Designing a nanobody against NADH-quinone reductase subunit C

How can a binder cover a surface that is partly greasy and partly charged without leaving polar groups stranded away from water? That is the problem at this site on Na(+)-translocating NADH-quinone reductase subunit C from Pseudomonas, where helices and a short loop bring hydrophobic side chains close to arginine and lysine. All structures and binding outcomes here are computed predictions, and none has been measured.

Target sequence: MTDVHGLVAGSVPAEQFDLLLEGTDIRGVKVSAALKLHLVNGLTPKEACEQTGADRSQFSLRLKSIRIVNDRVARLVKFYAIA

Starting nanobody: QVQLVESGGGLVQAGGSLRLSCAVSGRIPSTDDFGWFRQAPGKEREFVATILSKVGFTLYADSVKGRFTISRDTAKNMVFLQMNSLKIEDTALYYCAVLEFKHDPYPVTVSNVAYWGQGTQVTVSS

Co-folded model of the target and the binder:
Amino acid sequence: MTDVHGLVAGSVPAEQFDLLLEGTDIRGVKVSAALKLHLVNGLTPKEACEQTGADRSQFSLRLKSIRIVNDRVARLVKFYAIA
Amino acid sequence: QVQLVESGGGLVQAGGSLRLSCAVSGRIPSTDDFGWFRQAPGKEREFVATILSKVGFTLYADSVKGRFTISRDTAKNMVFLQMNSLKIEDTALYYCAVLEFKHDPYPVTVSNVAYWGQGTQVTVSS
Repeated sequence: MTDVHGLVAGSVPAEQFDLLLEGTDIRGVKVSAALKLHLVNGLTPKEACEQTGADRSQFSLRLKSIRIVNDRVARLVKFYAIA
Repeated sequence: QVQLVESGGGLVQAGGSLRLSCAVSGRIPSTDDFGWFRQAPGKEREFVATILSKVGFTLYADSVKGRFTISRDTAKNMVFLQMNSLKIEDTALYYCAVLEFKHDPYPVTVSNVAYWGQGTQVTVSS
């Protein structure tokens, strides 16, 4: 996974985050809140987990899940691109 | 002790709207996290929505997402559930709750509830 696909912390629109989250099976309330704070609002992983009470190792695992979904969407774009 | 008193329930036609209110009294809960649950006749009590008041994060059950909105008024010590586009399936006794997420839940269930309200009845007719 790389940041080349547009998941720069703090730069992710809330609607994009919500759609990406729906593409995962993440259901934990704390970790979902922490991921949003990180990707949408720009908090560091440490700050996001501290504010929500989310576990740092679970945060890291779930962030990978979101990035995998985002990478799959990015690779699919060419099949939906307007000519 | 924390006390939760729900109001705003009633009879409404399908497609209609209701706003539920929850007055919070007593000492401030340790989590400051609130939610709504519901129980339809013959079914188990199920999660509807939660708000993590400190960070303003909200989460909804799939069945109500896009139709229901949870909110908090900290100045009045109130929690609300705005219910739009109501369906017959939304008929239930609705409970306000204080949530305590000791472990990050998967999914949010009754086991995450520290305190319950008494409930307010919502009945959706065709």

Residues are numbered sequentially along each chain, without an antibody numbering scheme. Replacements are always in the nanobody, whose CDR2 and CDR3 loops face the target. Each mutant is built from the current lead and compared with it, beginning with the starting design.

1. What does F57H+F101S do? In CDR2, F57 lies across the target's V29, S32, A33 and K36. In CDR3, F101 touches target V29 and K30, and its backbone hydrogen-bonds to K30. The mutant is predicted to bind more weakly and is set aside. It cannot be placed reliably on the target, so its contacts are unknown. Losing hydrophobic cover around V29 is a plausible cause.

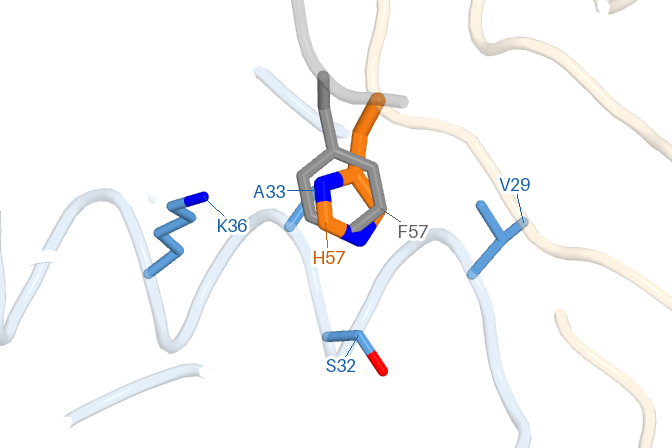
F57H beside target V29, S32, A33 and K36, with the old side chain gray, the new one orange and target residues blue. Only one of the repeated predictions is pictured each time, with dashes for its possible hydrogen bonds; the description keeps to bonds found in a majority of the models.

2. How does F57Y+L59M+F101L+P107W fare? F57, F101 and CDR2's L59 all meet target V29, while P107 in CDR3 has no consistent partner. The modelled interaction gets stronger, and this becomes the current lead. Y57 and M59 keep their predecessors' contacts, L101 keeps the backbone hydrogen bond, and W107 reaches target R27. Nanobody V55 also gains target T52. Tryptophan offers arginine a broad face to lie against, which may help, but no single replacement can be credited.

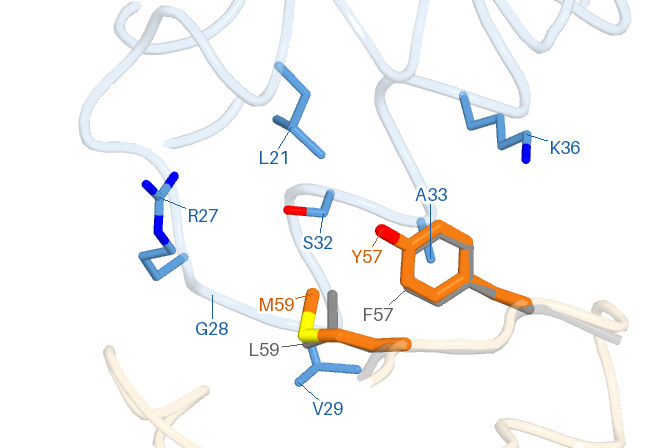
F57Y and L59M with target residues including R27, V29, S32, A33 and K36.

3. What follows from P105D+Y106E in CDR3? P105 only grazes target R27, G28 and V29, and Y106 rests against R27. Predicted binding is tighter, so both replacements are carried forward. D105 forms a salt bridge with target R62, while E106 merely skirts the R27 loop. Nanobody D104 loses target G28 and its hydrogen bonds to the V29 and K30 backbone. Extra negative charge near the arginines probably outweighs that loss.

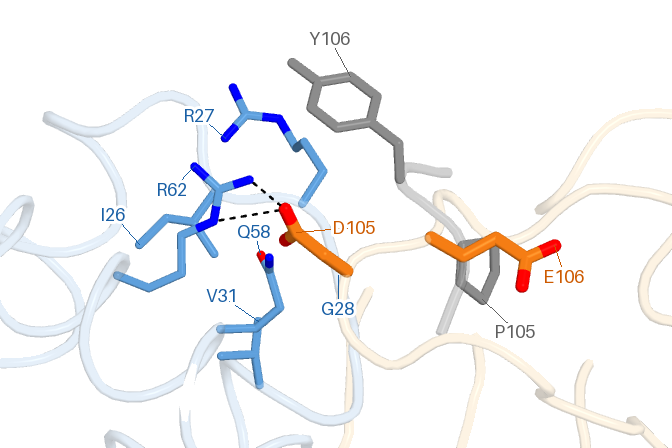
P105D and Y106E near target R27, G28, Q58 and R62, with the old binder laid onto the new pose.

4. What about H103N+N112D, also in CDR3? H103 brushes target K30, and N112 has no regular contact. This mutant is predicted to bind much more tightly and becomes the current lead. Neither new residue touches the target consistently, so direct contacts do not explain the gain. Elsewhere, D104 regains target G28 and its bond to the V29 backbone, V55 reaches target L37, and nanobody T50 leaves V29. In this model E106 pairs with target R27, while D105 sits only loosely near R62. A shift in loop shape or overall charge may be responsible.

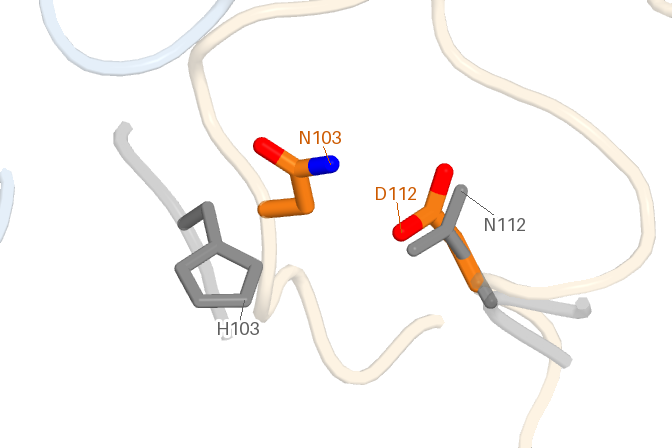
H103N and N112D, with no target residue close enough to be drawn.

5. Where does T50D+L52Y+Y57F+E106D lead? In CDR2, T50 skims target V29, L52 presses against it, and Y57 spans V29, S32, A33 and K36. E106 holds the salt bridge to target R27. The modelled interaction gets much weaker, and the lead stands. No trustworthy bound structure emerges. A charge and a larger ring beside V29 could be disruptive, as could a shorter acid at 106, but their effects cannot be separated.

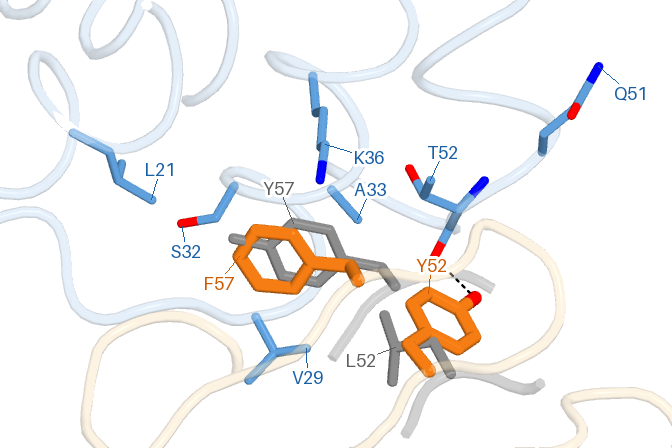
Y57F and L52Y with target residues including V29, A33, K36, Q51 and T52.

6. How does CDR3 respond to D105H+V108Y? D105 lies at the fringe of target R27, Q58 and R62, and V108 touches V29. Binding is predicted to be far weaker, so neither replacement is kept. Y108 still meets V29 and hydrogen-bonds to the backbone of R27 and V29, but H105 has little contact and E106 loses its salt bridge. The lost charge, or rearrangement around the bulky tyrosine, may cost more than the new bonds return.

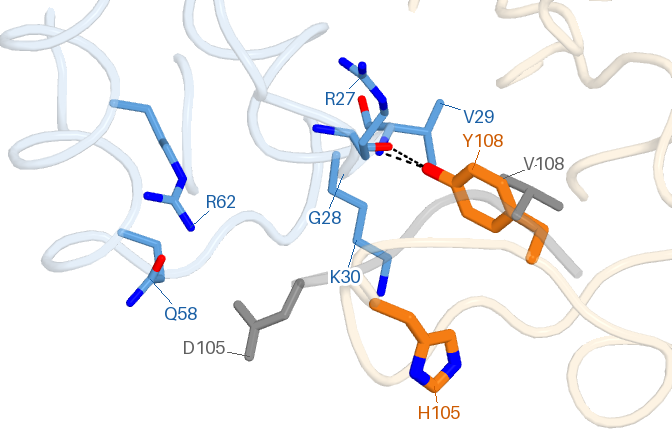
V108Y and D105H near target R27, G28, V29, K30, Q58 and R62.

7. What is the effect of M59F+D104L? M59 touches target V29. D104 sits against target G28 and K30 and hydrogen-bonds to the backbone of V29, K30 and V31. The mutant is predicted to bind more weakly and is dropped. F59 stays on V29, but L104 shifts to target D55 and Q58. Despite some new contacts elsewhere, the E106 salt bridge and the V108 contact disappear. Aspartate suits the exposed backbone NH groups where the target's helix begins, and leucine's side chain cannot accept their hydrogen bonds, which likely contributes.

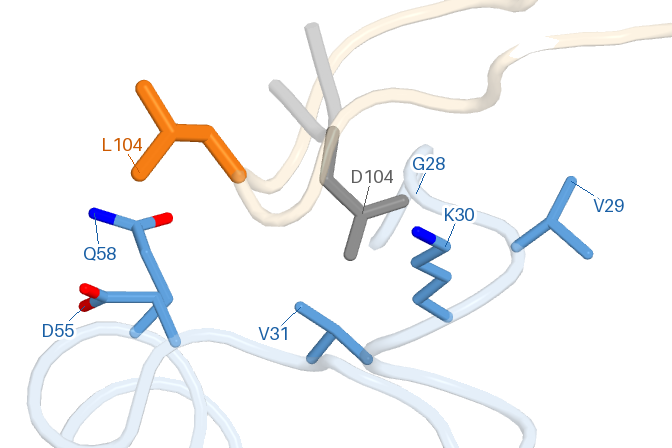
D104L with target G28, V29, K30, V31, D55 and Q58.

8. What happens with L52I+D104H? Nanobody L52 lies against target V29, and D104 engages the start of that same helix. The modelled interaction weakens sharply, leaving the lead unchanged. I52 keeps the V29 contact, while H104 turns toward target A54 and D55 and hydrogen-bonds to the G53 backbone. Nanobody V55 loses target Q51. Histidine seems a poor substitute for the helix-capping acid, though isoleucine's different branching may also matter.

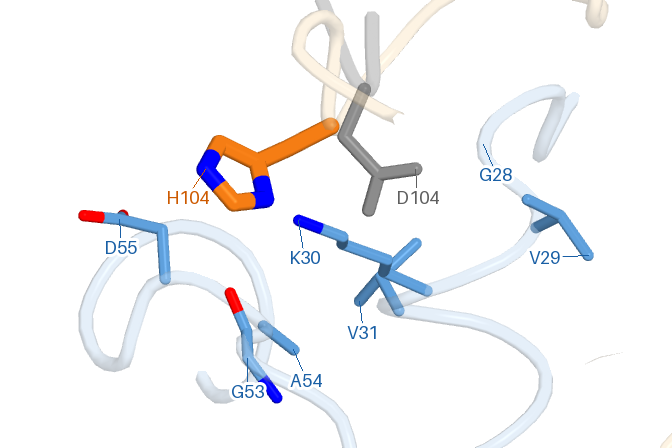
D104H with target G28 to V31 and G53 to D55.

9. How does L52R+Y57H compare? Both original CDR2 residues cover target V29, and Y57 extends over S32, A33 and K36. Predicted binding is much weaker, and the mutant is discarded. R52 still touches V29 and hydrogen-bonds to the backbone of target T52. H57 hydrogen-bonds to S32 but leaves V29, and nanobody V55 loses target Q51 and T52. The added polar bonds probably fail to repay a poorer hydrophobic fit, and arginine brings positive charge to an already basic site.

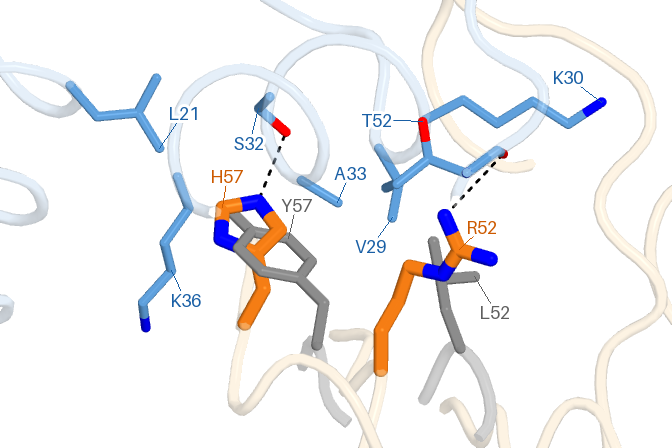
Y57H and L52R with target residues including V29, S32, A33, K36 and T52.

10. What comes of M59L+W107P, which restores two starting residues? M59 contacts target V29, and W107 lies against target R27. The mutant is predicted to bind far more weakly and is not retained. L59 and P107 keep those same partners, but D104 trades G28 and its bonds to the V29 and K30 backbone for new contacts with target V31, A54 and D55. CDR3 appears to sit differently, although the contacts do not show which replacement is costly.

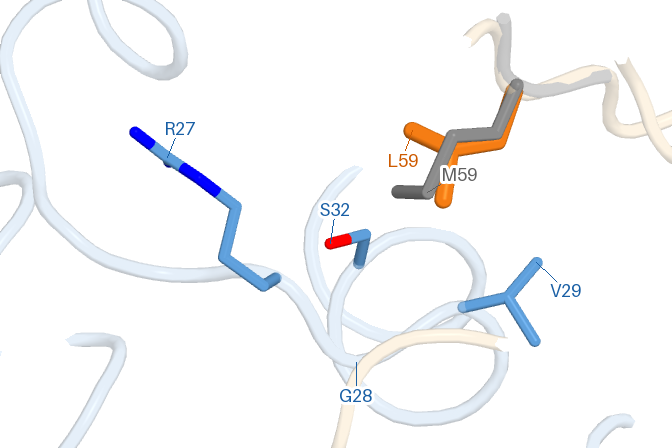
M59L near target R27, G28, V29 and S32.

11. What changes with V55F+D105T? In CDR2, V55 nestles against target L37, Q51 and T52, while D105 hovers near R27, Q58 and R62. The modelled interaction gets much weaker, so the lead is kept. F55 retains Q51 and T52 but misses L37, T105 makes only glancing contact, and V108 comes away from target V29. The ring may be too large for valine's niche, and threonine removes a charge near the arginines.

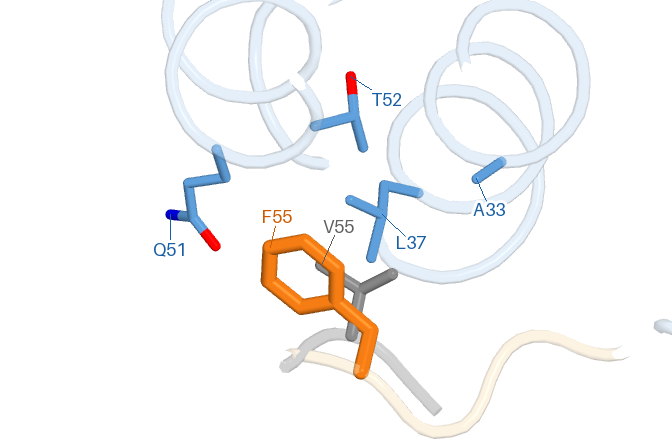
V55F beside target A33, L37, Q51 and T52.

12. What does Y57F+D104A bring? Y57 covers target V29, S32, A33 and K36, and D104 bonds to the backbone of V29 through V31. Binding is predicted to weaken greatly, and the mutant is left behind. F57 keeps the tyrosine's partners. A104 touches target K30 and A54 and makes a backbone-to-backbone bond with V31, while D105 pairs with target R62. The missing carboxylate at 104 is the likelier cause, since alanine's side chain cannot cap the helix.

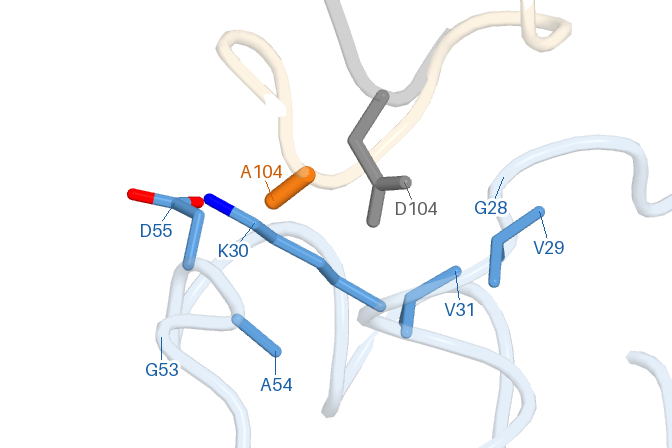
D104A with target G28 to V31 and G53 to D55.

13. How does Y57F+D105E behave? Y57 lies along the target helix from V29 to K36, and D105 is loosely placed near R27, Q58 and R62. The modelled interaction is essentially unchanged, and the current lead stays. F57 preserves the ring's contacts, and E105 touches and hydrogen-bonds to target Q58. Unless the effects cancel, the hydroxyl at 57 is dispensable and either acid serves at 105. That supports blaming D104A in mutant 12.

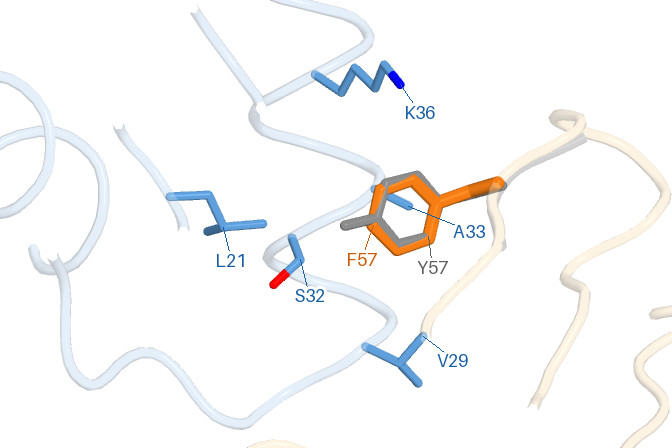
Y57F beside target L21, V29, S32, A33 and K36.

14. What results from L101H+D105G? In the current lead, L101 touches target V29 and K30 and bonds to K30 through its backbone, while D105 is peripheral. The mutant is predicted to bind much more weakly and goes no further. H101 keeps only V29, G105 just brushes target R27, and V108 loses V29. A polar ring may fit poorly at 101, while glycine removes a charge and could loosen the loop.

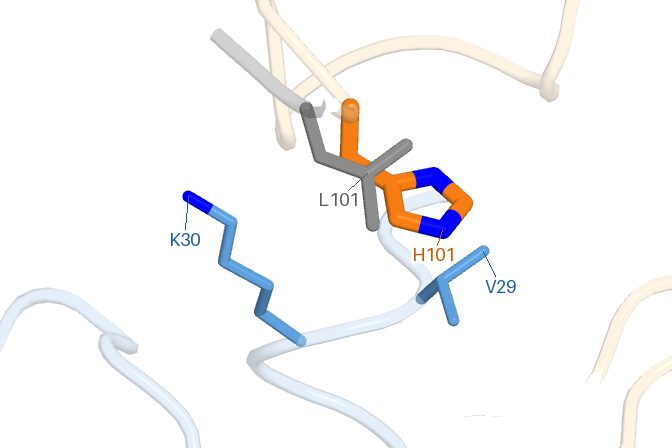
L101H beside target V29 and K30.

15. What about E106S+W107P? Both original residues engage target R27, E106 by a salt bridge and W107 by lying against it. Predicted binding stays about level, and the lead is retained. S106 makes little contact, while P107 still touches R27. D104 loses G28 and its bonds to the V29 and K30 backbone, but nanobody N103 gains target A54 and a backbone bond with D55, and T50 meets V29. These gains may compensate, and neither the salt bridge nor the tryptophan appears indispensable.

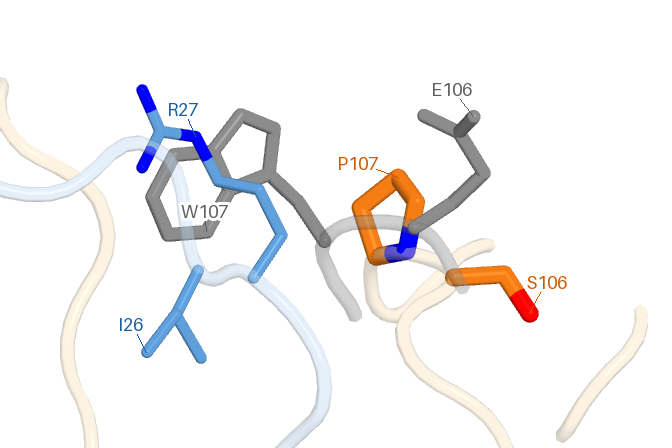
E106S and W107P near target I26 and R27.

16. How does Y57F+W107D turn out? Y57 covers the target helix around A33, and W107 rests against target R27. The modelled interaction gets weaker, so the mutant is passed over. F57 keeps its contacts and D107 forms a salt bridge with R27, yet nanobody V55 loses target Q51 and T52, and D104 loses G28. Because Y57F seems tolerated in mutant 13, W107D is the likelier cause, perhaps by shifting the binder's position.

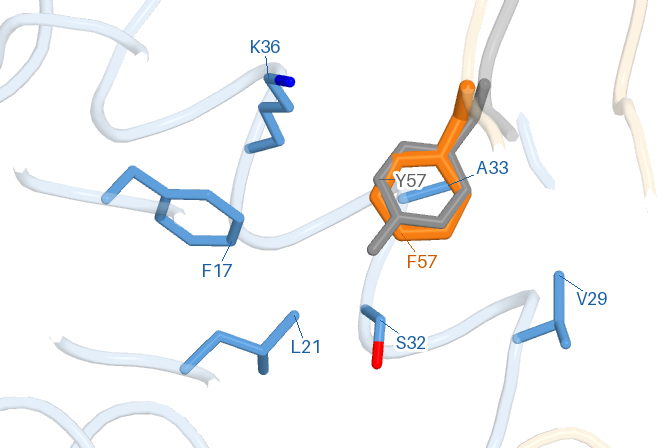
Y57F with target F17, L21, V29, S32, A33 and K36.

17. What happens with E106D+W107P? E106 pairs with target R27, and W107 lies alongside that arginine. The mutant is predicted to bind far more weakly, and the lead holds. Neither new residue keeps a consistent contact, and D104 loses its bond to the V29 backbone, although D105 pairs with target R62. Mutant 15 differs only in having serine at 106, so next to P107 aspartate is the costly choice. Short reach alone cannot explain this, since serine is shorter still, and an altered loop shape may be involved.

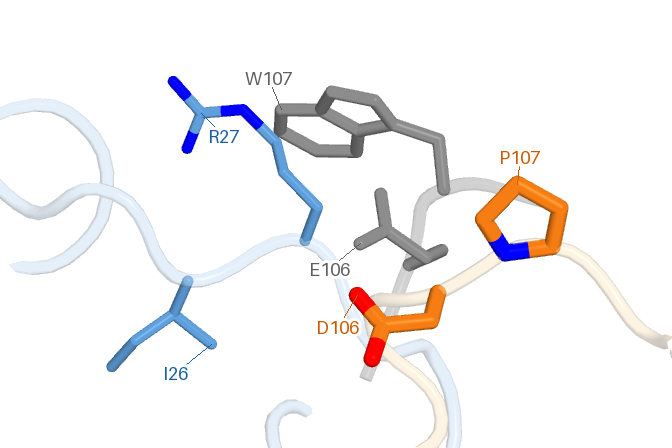
E106D and W107P near target I26 and R27.

The best design overall is mutant 4, which carries F57Y+L59M+F101L+H103N+P105D+Y106E+P107W+N112D. It has a confidently modelled interface and is predicted to bind much more tightly than the starting nanobody.

Final sequence: QVQLVESGGGLVQAGGSLRLSCAVSGRIPSTDDFGWFRQAPGKEREFVATILSKVGYTMYADSVKGRFTISRDTAKNMVFLQMNSLKIEDTALYYCAVLELKNDDEWVTVSDVAYWGQGTQVTVSS

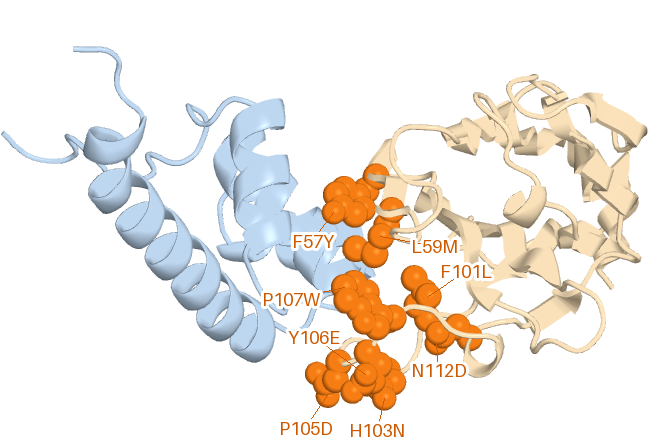
The whole final complex, with the target pale blue, the binder pale orange and side chains that differ from the start as orange spheres.

What does this target want from a binder? Most replacements are tested in combination, so the answer rests on patterns. The predictions favor hydrophobic cover around target V29, supplied by nanobody L52, M59, L101 and V108, together with tyrosine or phenylalanine at 57 along the helix. They favor a compact V55 against target L37, Q51 and T52.

In CDR3, the predictions favor aspartate at 104, facing the backbone of target V29 through V31, and either acid at 105, near the target's arginines. E106 and W107 suit target R27, although serine and proline together do about as well. N103 and D112 are worth keeping as a pair, even without steady contacts of their own.

The predictions disfavor designs that put polar or charged side chains in the cover over V29, add bulky rings at 52, 55, 59 or 108, remove the acid at 104 or 105, or place aspartate at 106 or 107. A new hydrogen bond or salt bridge is no assurance of tighter predicted binding when the surrounding fit is disturbed.